The binder covers a largely hydrophobic surface of a Cyanophyceae 4-vinyl reductase 4VR domain-containing protein, where helices, strands and loops meet, with exposed backbone at one edge and charged side chains at the other.

Target sequence: MISVADLIKENRVPSNFFDYNAYVKGDLEIGLLENRRGDRLIAVPDTLISSLYAGLAKETGQASRLVLFNCGKWWGKNFYTRFTESLEEYYSQSLAEMDMITFIQSLKECWLTHGWGKFEFDPQYQAQGFILVKTYNSPYVRAIAGNTLPTGYLESGILTSFFTRLTGRELLAVQTTCESLGASCNTYIIGLSERLQIVDSFLAEGLTHETILQRVLK

Starting 67-residue minibinder: MSEEEKELLRRIIKELRSLKKKGKGVESSKFLFFMHVMVSADYADTDDEEYRELLKEAIELIEELMQ

Folding the sequences together gives this model.
């Protein structure tokens, strides 16, 4: 009997650069992991991320949030460059000519294949000048005792610089729901920085994602 | 808005009209989607009446191209 899993594998989107079965190559003789472009990868337990959060918090207090956000922005620029080069090389077309479905599917598979959890793109506020991104099962969010604010600072920074590079505009990704606080997913509102800088104040007031969104929509 | 930014937007509108005349080469493109997001954000953000009207024209052209 053919399993449902086998049928799903046969119906996966063909020619995706990040395809789980083709992306990672290992050389056990020298302990090397590479992607299909030959870029070095490393496999780390997610406790490395939580240890970095804890260490930064111990050394810098509340400033650790900004440090992690800025680290995310720094790497997100690199990630954008690598992502763009990978797609343009693999599909033999410029990113500017790439259709939206292929672009979003590549981001989704990129997240899954790297073990970063699930990535979902929500275009419903496009006409109001906002993008929503939702992530699930993120290794970047951690519960902090007594904390009532989202903890996805690194992921927020990555999304901030990625979409800033993608659009050429000064954007900000602000997290409004967080798995570490019991939400079903991590939600990021992405848009012009000047429109979203107020969101941290709304979060500090205890406002919900829905209320915050209504206020930034005008 | 500066006159330089208005001139850039006029050039963008000219390019969008050109794409519309050539047909459907880019109607589902990533480029048009994110351009629509950005001009919509500028439309919501600006107090410059002339710039808002240019943005409205750009938005309409992009929406037609995405149909």
């Amino acid at each position: 009997m053919i399993s449902v899993a086998d049928l799903i594998k046969e119906n996966r989107v063909p020619s995706n650069f990040f395809d789980y079965n083709a992306y990672v190559k290992g050389d056990l003789e020298i302990g090397l992991l590479e992607n299909r472009r030959g870029d070095r990868l490393i496999a780390v337990p997610d406790t490395l991320i939580s240890s970095l959060y804890a260490g930064l918090a111990k050394e810098t207090g509340q400033a650790s949030r900004l440090v992690l956000f800025n680290c995310g922005k720094w790497w997100g620029k690199n990630f954008y460059t690598r992502f763009t080069e990978s797609l343009e090389e693999y599909y033999s077309q410029s990113l500017a000519e790439m259709d939206m479905i292929t672009f979003i599917q590549s981001l989704k598979e990129c997240w899954l294949t790297h073990g970063w959890g699930k990535f979902e793109f929500d275009p419903q506020y496009q006409a109001q000048g906002f993008i929503l991104v939702k992530t699930y099962n993120s290794p970047y969010v951690r519960a902090i005792a007594g904390n009532t604010l989202p903890t996805g600072y690194l992921e927020s920074g990555i999304l901030t610089s990625f979409f800033t590079r993608l659009t050429g505009r000064e954007l900000l990704a602000v997290q409004t729901t967080c798995e570490s606080l019991g939400a079903s997913c991590n939600t990021y509102i992405i848009g012009l920085s000047e429109r979203l800088q107020i969101v941290d104040s709304f979060l500090a007031e205890g406002l919900t994602h829905e209320t915050i969104l209504q206020r930034v929509l005008k | 808005m500066s006159e330089e930014e208005k001139e850039l937007l006029r050039r963008i509108i000219k390019e969008l009209r050109s794409l519309k005349k050539k047909g459907k080469g880019v109607e589902s493109s990533k480029f048009l989607f994110f351009m629509h997001v950005m001009v919509s954000a500028d439309y919501a953000d600006t107090d410059d009446e002339e710039y808002r009207e240019l943005l409205k024209e750009a938005i309409e052209l992009i929406e037609e191209l995405m149909q």

The binder meets this surface through its second helix and the preceding loop. All structures and binding outcomes described here are computed rather than measured. Each design is made from, and compared with, the best one so far, called the template.

## Design 1: positions 33 and 42

F33->I + D42->Q greatly underperforms in silico. In the template, binder F33 rests against target M100, F121, P123 and Q126, while binder D42 forms a salt bridge with target R169. Losing either the ring or the charge could be costly, but the variant cannot be placed reliably, so its contacts are unknown.

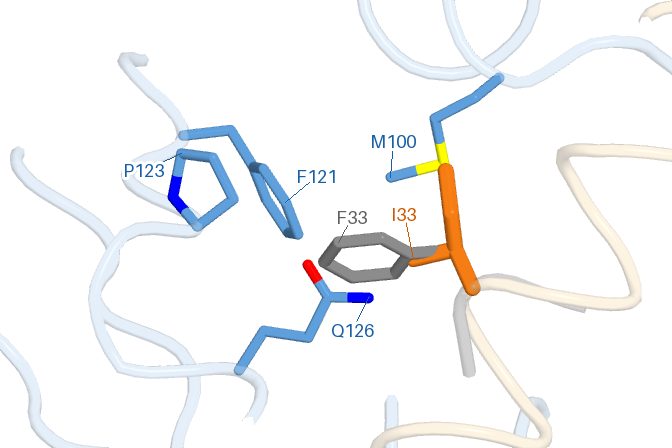
F33->I overlaid on the template's pose near target M100, F121, P123 and Q126, with the old side chain gray, the new one orange and target residues blue. Only one of the repeated predictions is pictured each time, with dashes for its possible hydrogen bonds; the discussion ignores those that don't recur across predictions.

## Design 2: position 30

K30->M improves predicted binding and becomes the template. Both side chains lie among target L95, M100, F103 and L166, and the backbone hydrogen bond to target M98 persists. Methionine probably suits this hydrophobic pocket because it offers similar reach without burying a charge.

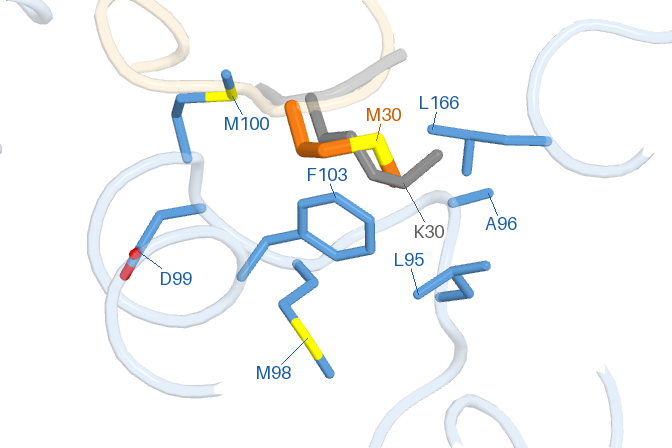
K30->M among target L95, M98, M100, F103 and L166.

## Design 3: positions 28, 36 and 40

S28->N + H36->Y + S40->N is a better predicted binder, and all three substitutions carry forward. Binder residue 28 keeps its backbone hydrogen bond with target M100, and residue 40 stays against target A127. Binder Y36 loses histidine's hydrogen bond to target Q126 but still covers Q126 and A127, while binder V37 gains contact with target F130. The larger ring may help, though no substitution is isolated.

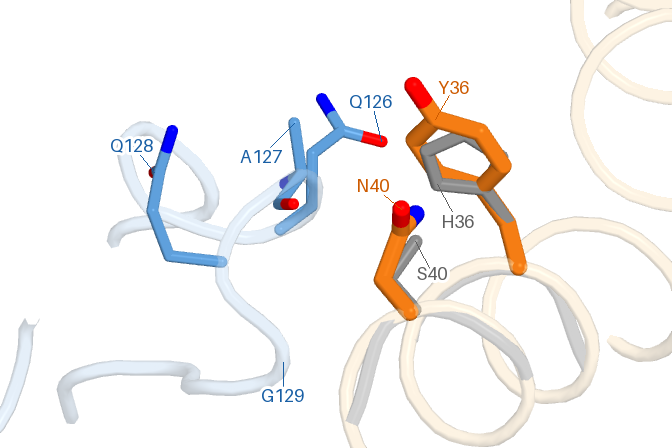
S40->N and H36->Y beside target Q126, A127, Q128 and G129.

## Design 4: position 36

Y36->T is predicted to destabilize the complex severely. Threonine only grazes target Q126, where tyrosine lies across both Q126 and A127. A new hydrogen bond from binder N40 to the target Q126 backbone does not compensate, suggesting that the coverage a ring provides matters here.

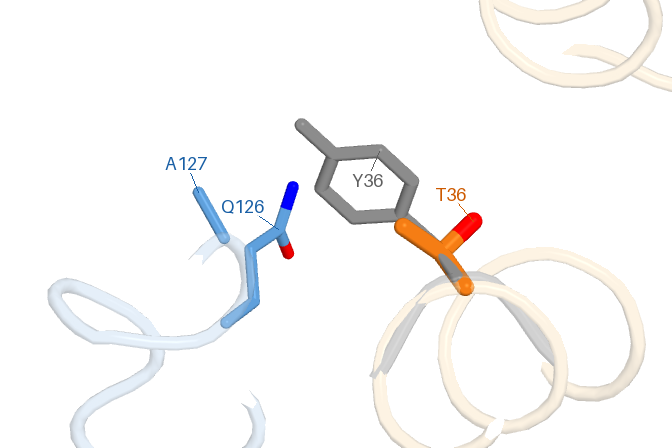
Y36->T next to target Q126 and A127.

## Design 5: position 41

With A41->M, predicted binding is sharply reduced. Methionine keeps alanine's contacts with target G129 and L192 and adds L171. However, binder F34, V37 and M38 lose contact with target T167, F130 and L171, respectively. Although binder M30 and F31 gain contacts with target M98 and A96, the extra bulk seems to unseat the middle of the helix.

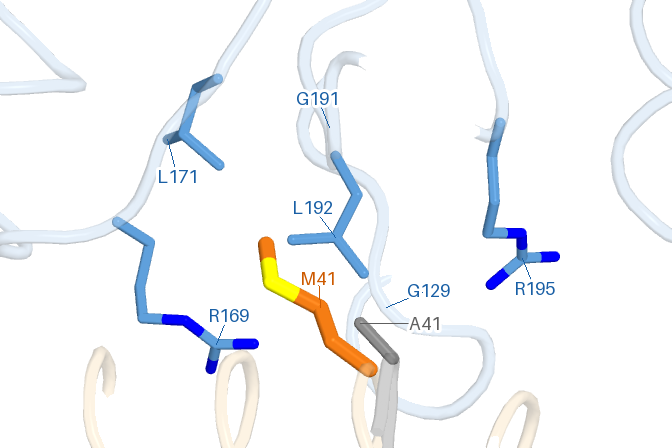
A41->M near target G129, R169, L171 and L192.

## Design 6: positions 30, 40 and 66

M30->F + N40->H + M66->Y is a much poorer predicted binder. Binder F30 touches the same pocket residues as methionine, H40 adds a hydrogen bond to the target A127 backbone, and binder residue 66 remains peripheral. These contacts do not explain the loss, though a rigid ring might fit the pocket less comfortably.

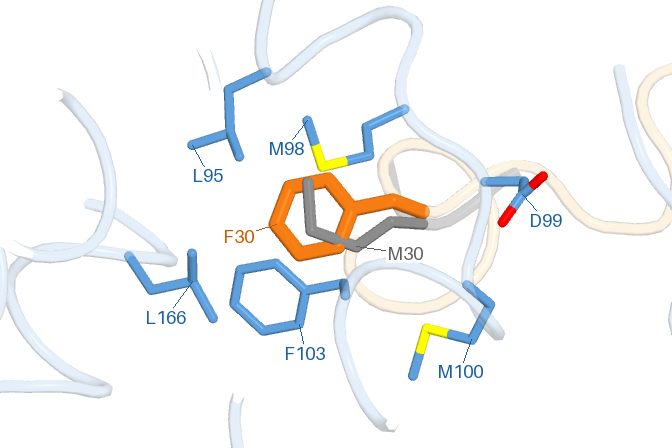
M30->F among target L95, M100, F103 and L166.

## Design 7: positions 28, 42 and 43

N28->K + D42->S + Y43->L underperforms in silico by a wide margin. Binder K28 retains the backbone bond and reaches target I2, while binder residue 43 has no lasting target contact in either form. Serine reduces the salt bridge with target R169 to a hydrogen bond, and binder V37 loses target F130. The missing charge pair is a plausible cause, but is not tested alone.

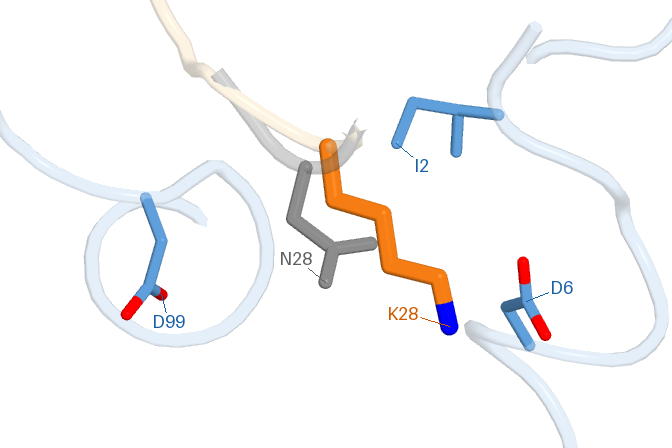
N28->K near target I2, D6 and D99.

## Design 8: positions 34, 40 and 42

F34->W + N40->G + D42->P greatly reduces predicted binding. The template's F34 nestles among target M100, F121, F163, L166 and T167, whereas the variant has no dependable modelled placement. Tryptophan may crowd that site, glycine and proline can both weaken a helix, and proline cannot form the salt bridge with target R169.

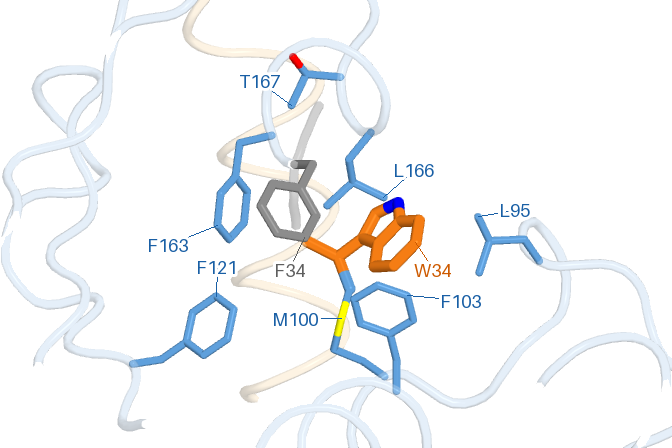
F34->W with target M100, F121, F163, L166 and T167.

## Design 9: positions 28 and 33

N28->K + F33->N is predicted to destabilize the complex strongly. The backbone bond at binder position 28 survives. Binder F33 spans target M100, F121, P123, Q126 and I131, but asparagine keeps only M100, and binder F34 also loses target T167. Lost hydrophobic packing is the likely explanation, although the lysine may contribute.

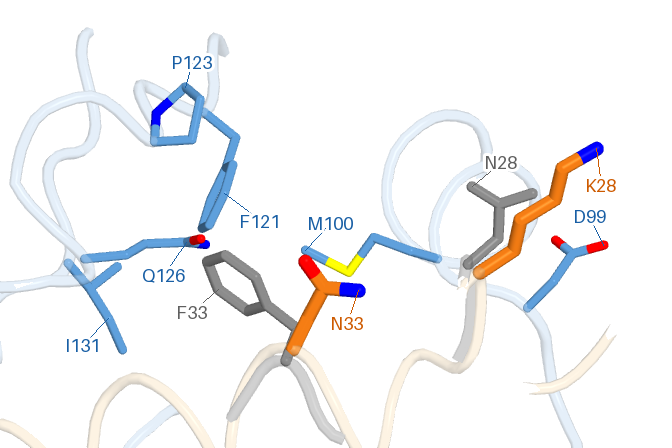
F33->N and N28->K near target D99, M100, F121, P123, Q126 and I131.

## Design 10: positions 29 and 41

S29->N + A41->G outperforms the template in silico and replaces it. Where serine merely brushes target M98, D99 and M100, binder N29 hydrogen bonds to the target A96 backbone. Glycine gives up most of alanine's contact with target G129 and L192, while binder N40 gains a hydrogen bond to the target Q126 backbone and binder D45 meets target R195. The gain could come from the loop's new bond, closer seating of the helix, or both.

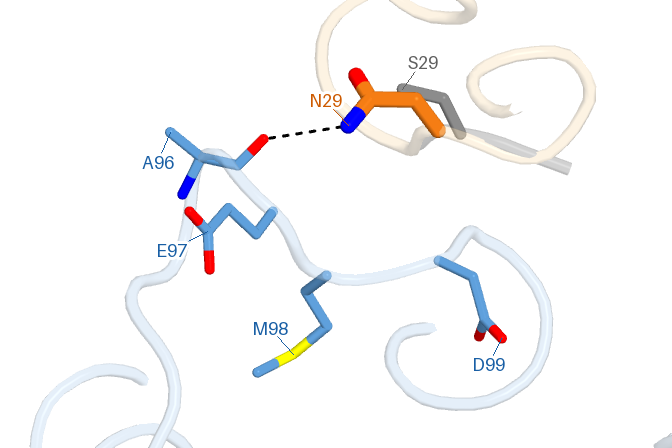
S29->N beside target A96, E97, M98 and D99.

## Design 11: position 30

M30->S gives a poorer predicted binder. Serine hydrogen bonds to the backbone of target L95 and A96 but vacates the hydrophobic pocket. Neighboring binder residues pick up contacts, while N29 and N40 lose their hydrogen bonds to the target backbone. The new polar bonds apparently cannot replace methionine's nonpolar packing.

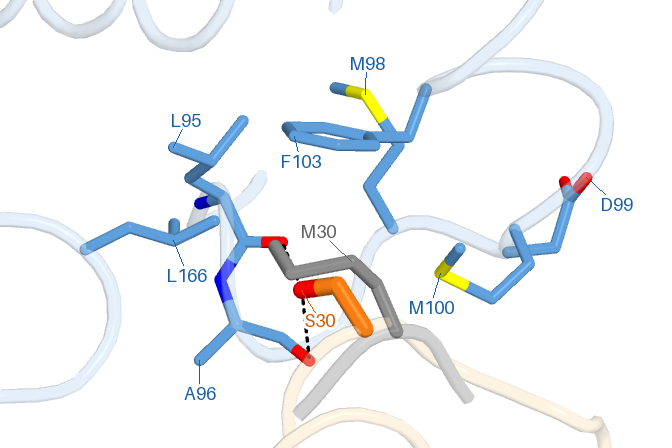
M30->S with target L95, A96, M100, F103 and L166.

## Design 12: position 38

M38->L leaves predicted binding essentially unchanged, so the template keeps methionine. Leucine holds on to target T167 and R169 but loses L171, and binder D42 now sits near the like-charged target E194. Reaching target L171 from this position appears dispensable.

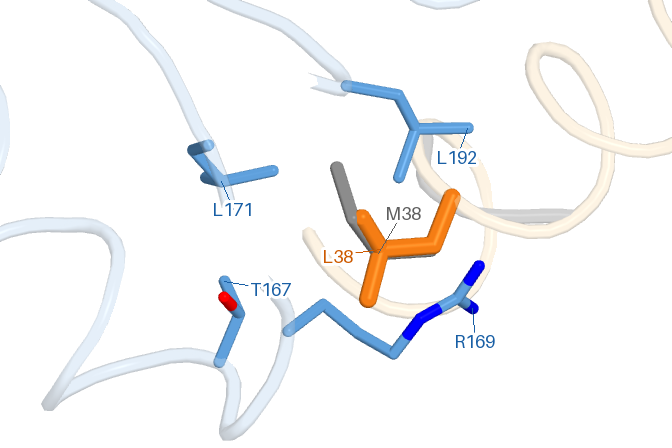
M38->L beside target T167, R169, L171 and L192.

## Design 13: positions 31, 33 and 34

F31->V + F33->L + F34->Y underperforms heavily in silico. In the template, binder F31 only skims target A96, while F33 and F34 pack extensively. No trustworthy arrangement emerges for the variant. A smaller side chain at 33 or a buried hydroxyl at 34 could be responsible.

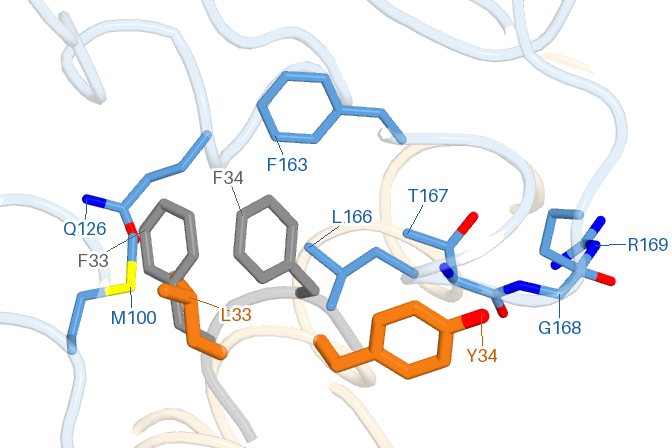
F34->Y and F33->L overlaid on the template's pose near target M100, Q126, F163, L166 and T167.

## Design 14: position 33

After F33->W, predicted binding is greatly reduced. Tryptophan still meets target M100, F121 and I131 and hydrogen bonds to Q126, but loses phenylalanine's packing against P123 and Q126. Binder N40 also loses its bond to the target Q126 backbone. The site seems to select for ring size and shape as well as hydrophobicity.

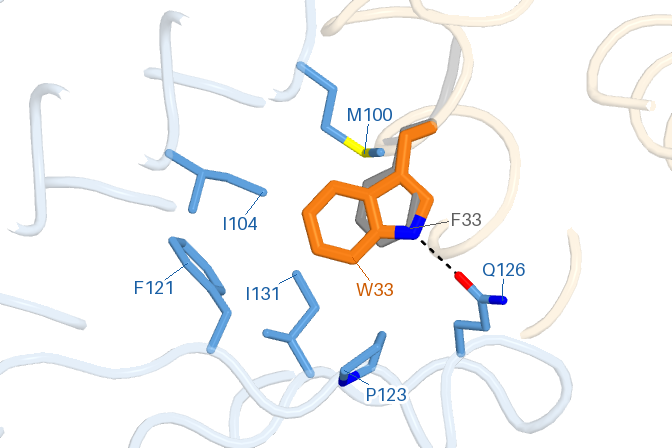
F33->W among target M100, F121, P123, Q126 and I131.

## Design 15: positions 21, 31 and 38

K21->E + F31->P + M38->I performs about as well as the template in silico and is not carried forward. Binder residue 21 makes no persistent target contact either way. Binder P31 settles against target A96, perhaps tolerated because it lies near the start of the helix. Isoleucine preserves methionine's contacts with target T167, R169 and L171, and binder D42 again approaches target E194.

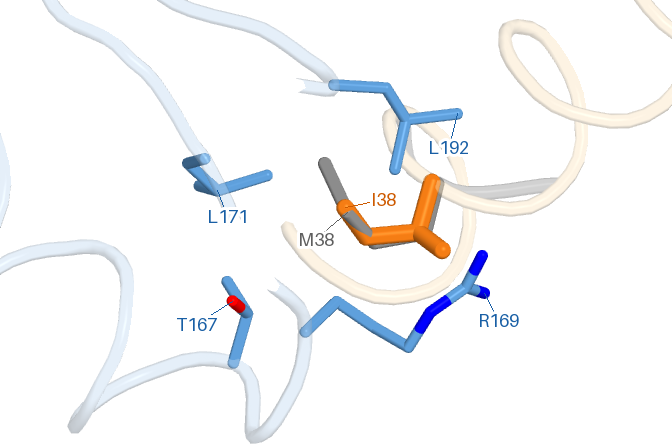
M38->I beside target T167, R169, L171 and L192.

## What the predictions favor

Design 10 is the best overall and a far better predicted binder than the start. It carries S28->N + S29->N + K30->M + H36->Y + S40->N + A41->G.

Final sequence: MSEEEKELLRRIIKELRSLKKKGKGVENNMFLFFMYVMVNGDYADTDDEEYRELLKEAIELIEELMQ

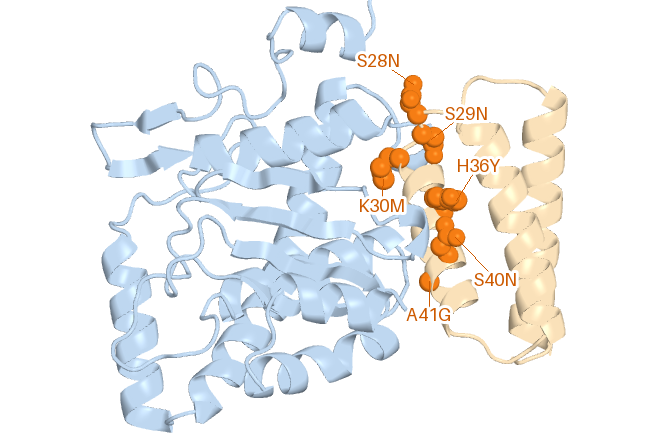
The final complex, with the target pale blue, the binder pale orange and side chains that differ from the start as orange spheres.

The predictions favor a closely fitted hydrophobic face built on binder positions 30, 33, 34, 37 and 38. Position 30 prefers flexible, nonpolar methionine to lysine or serine in the pocket lined by target L95, M100, F103 and L166. Phenylalanine is favored at binder positions 33 and 34, although only F33->W is tested alone. Binder V37 is never varied, and position 38 accepts methionine, leucine or isoleucine.

Around this core, the favored binder has a ring at 36 over target Q126 and A127, a small residue at 41, and aspartate at 42 opposite target R169. Its loop and N40 add hydrogen bonds to the target backbone. Support for the aspartate and the asparagines comes from modelled contacts and combined substitutions, so it is less certain. The clearest things to avoid are lysine or serine at 30, tryptophan at 33, a short side chain at 36 and bulk at 41. On this surface, an added hydrogen bond is not predicted to repay the loss of well-fitted packing at 30, 33 or 36.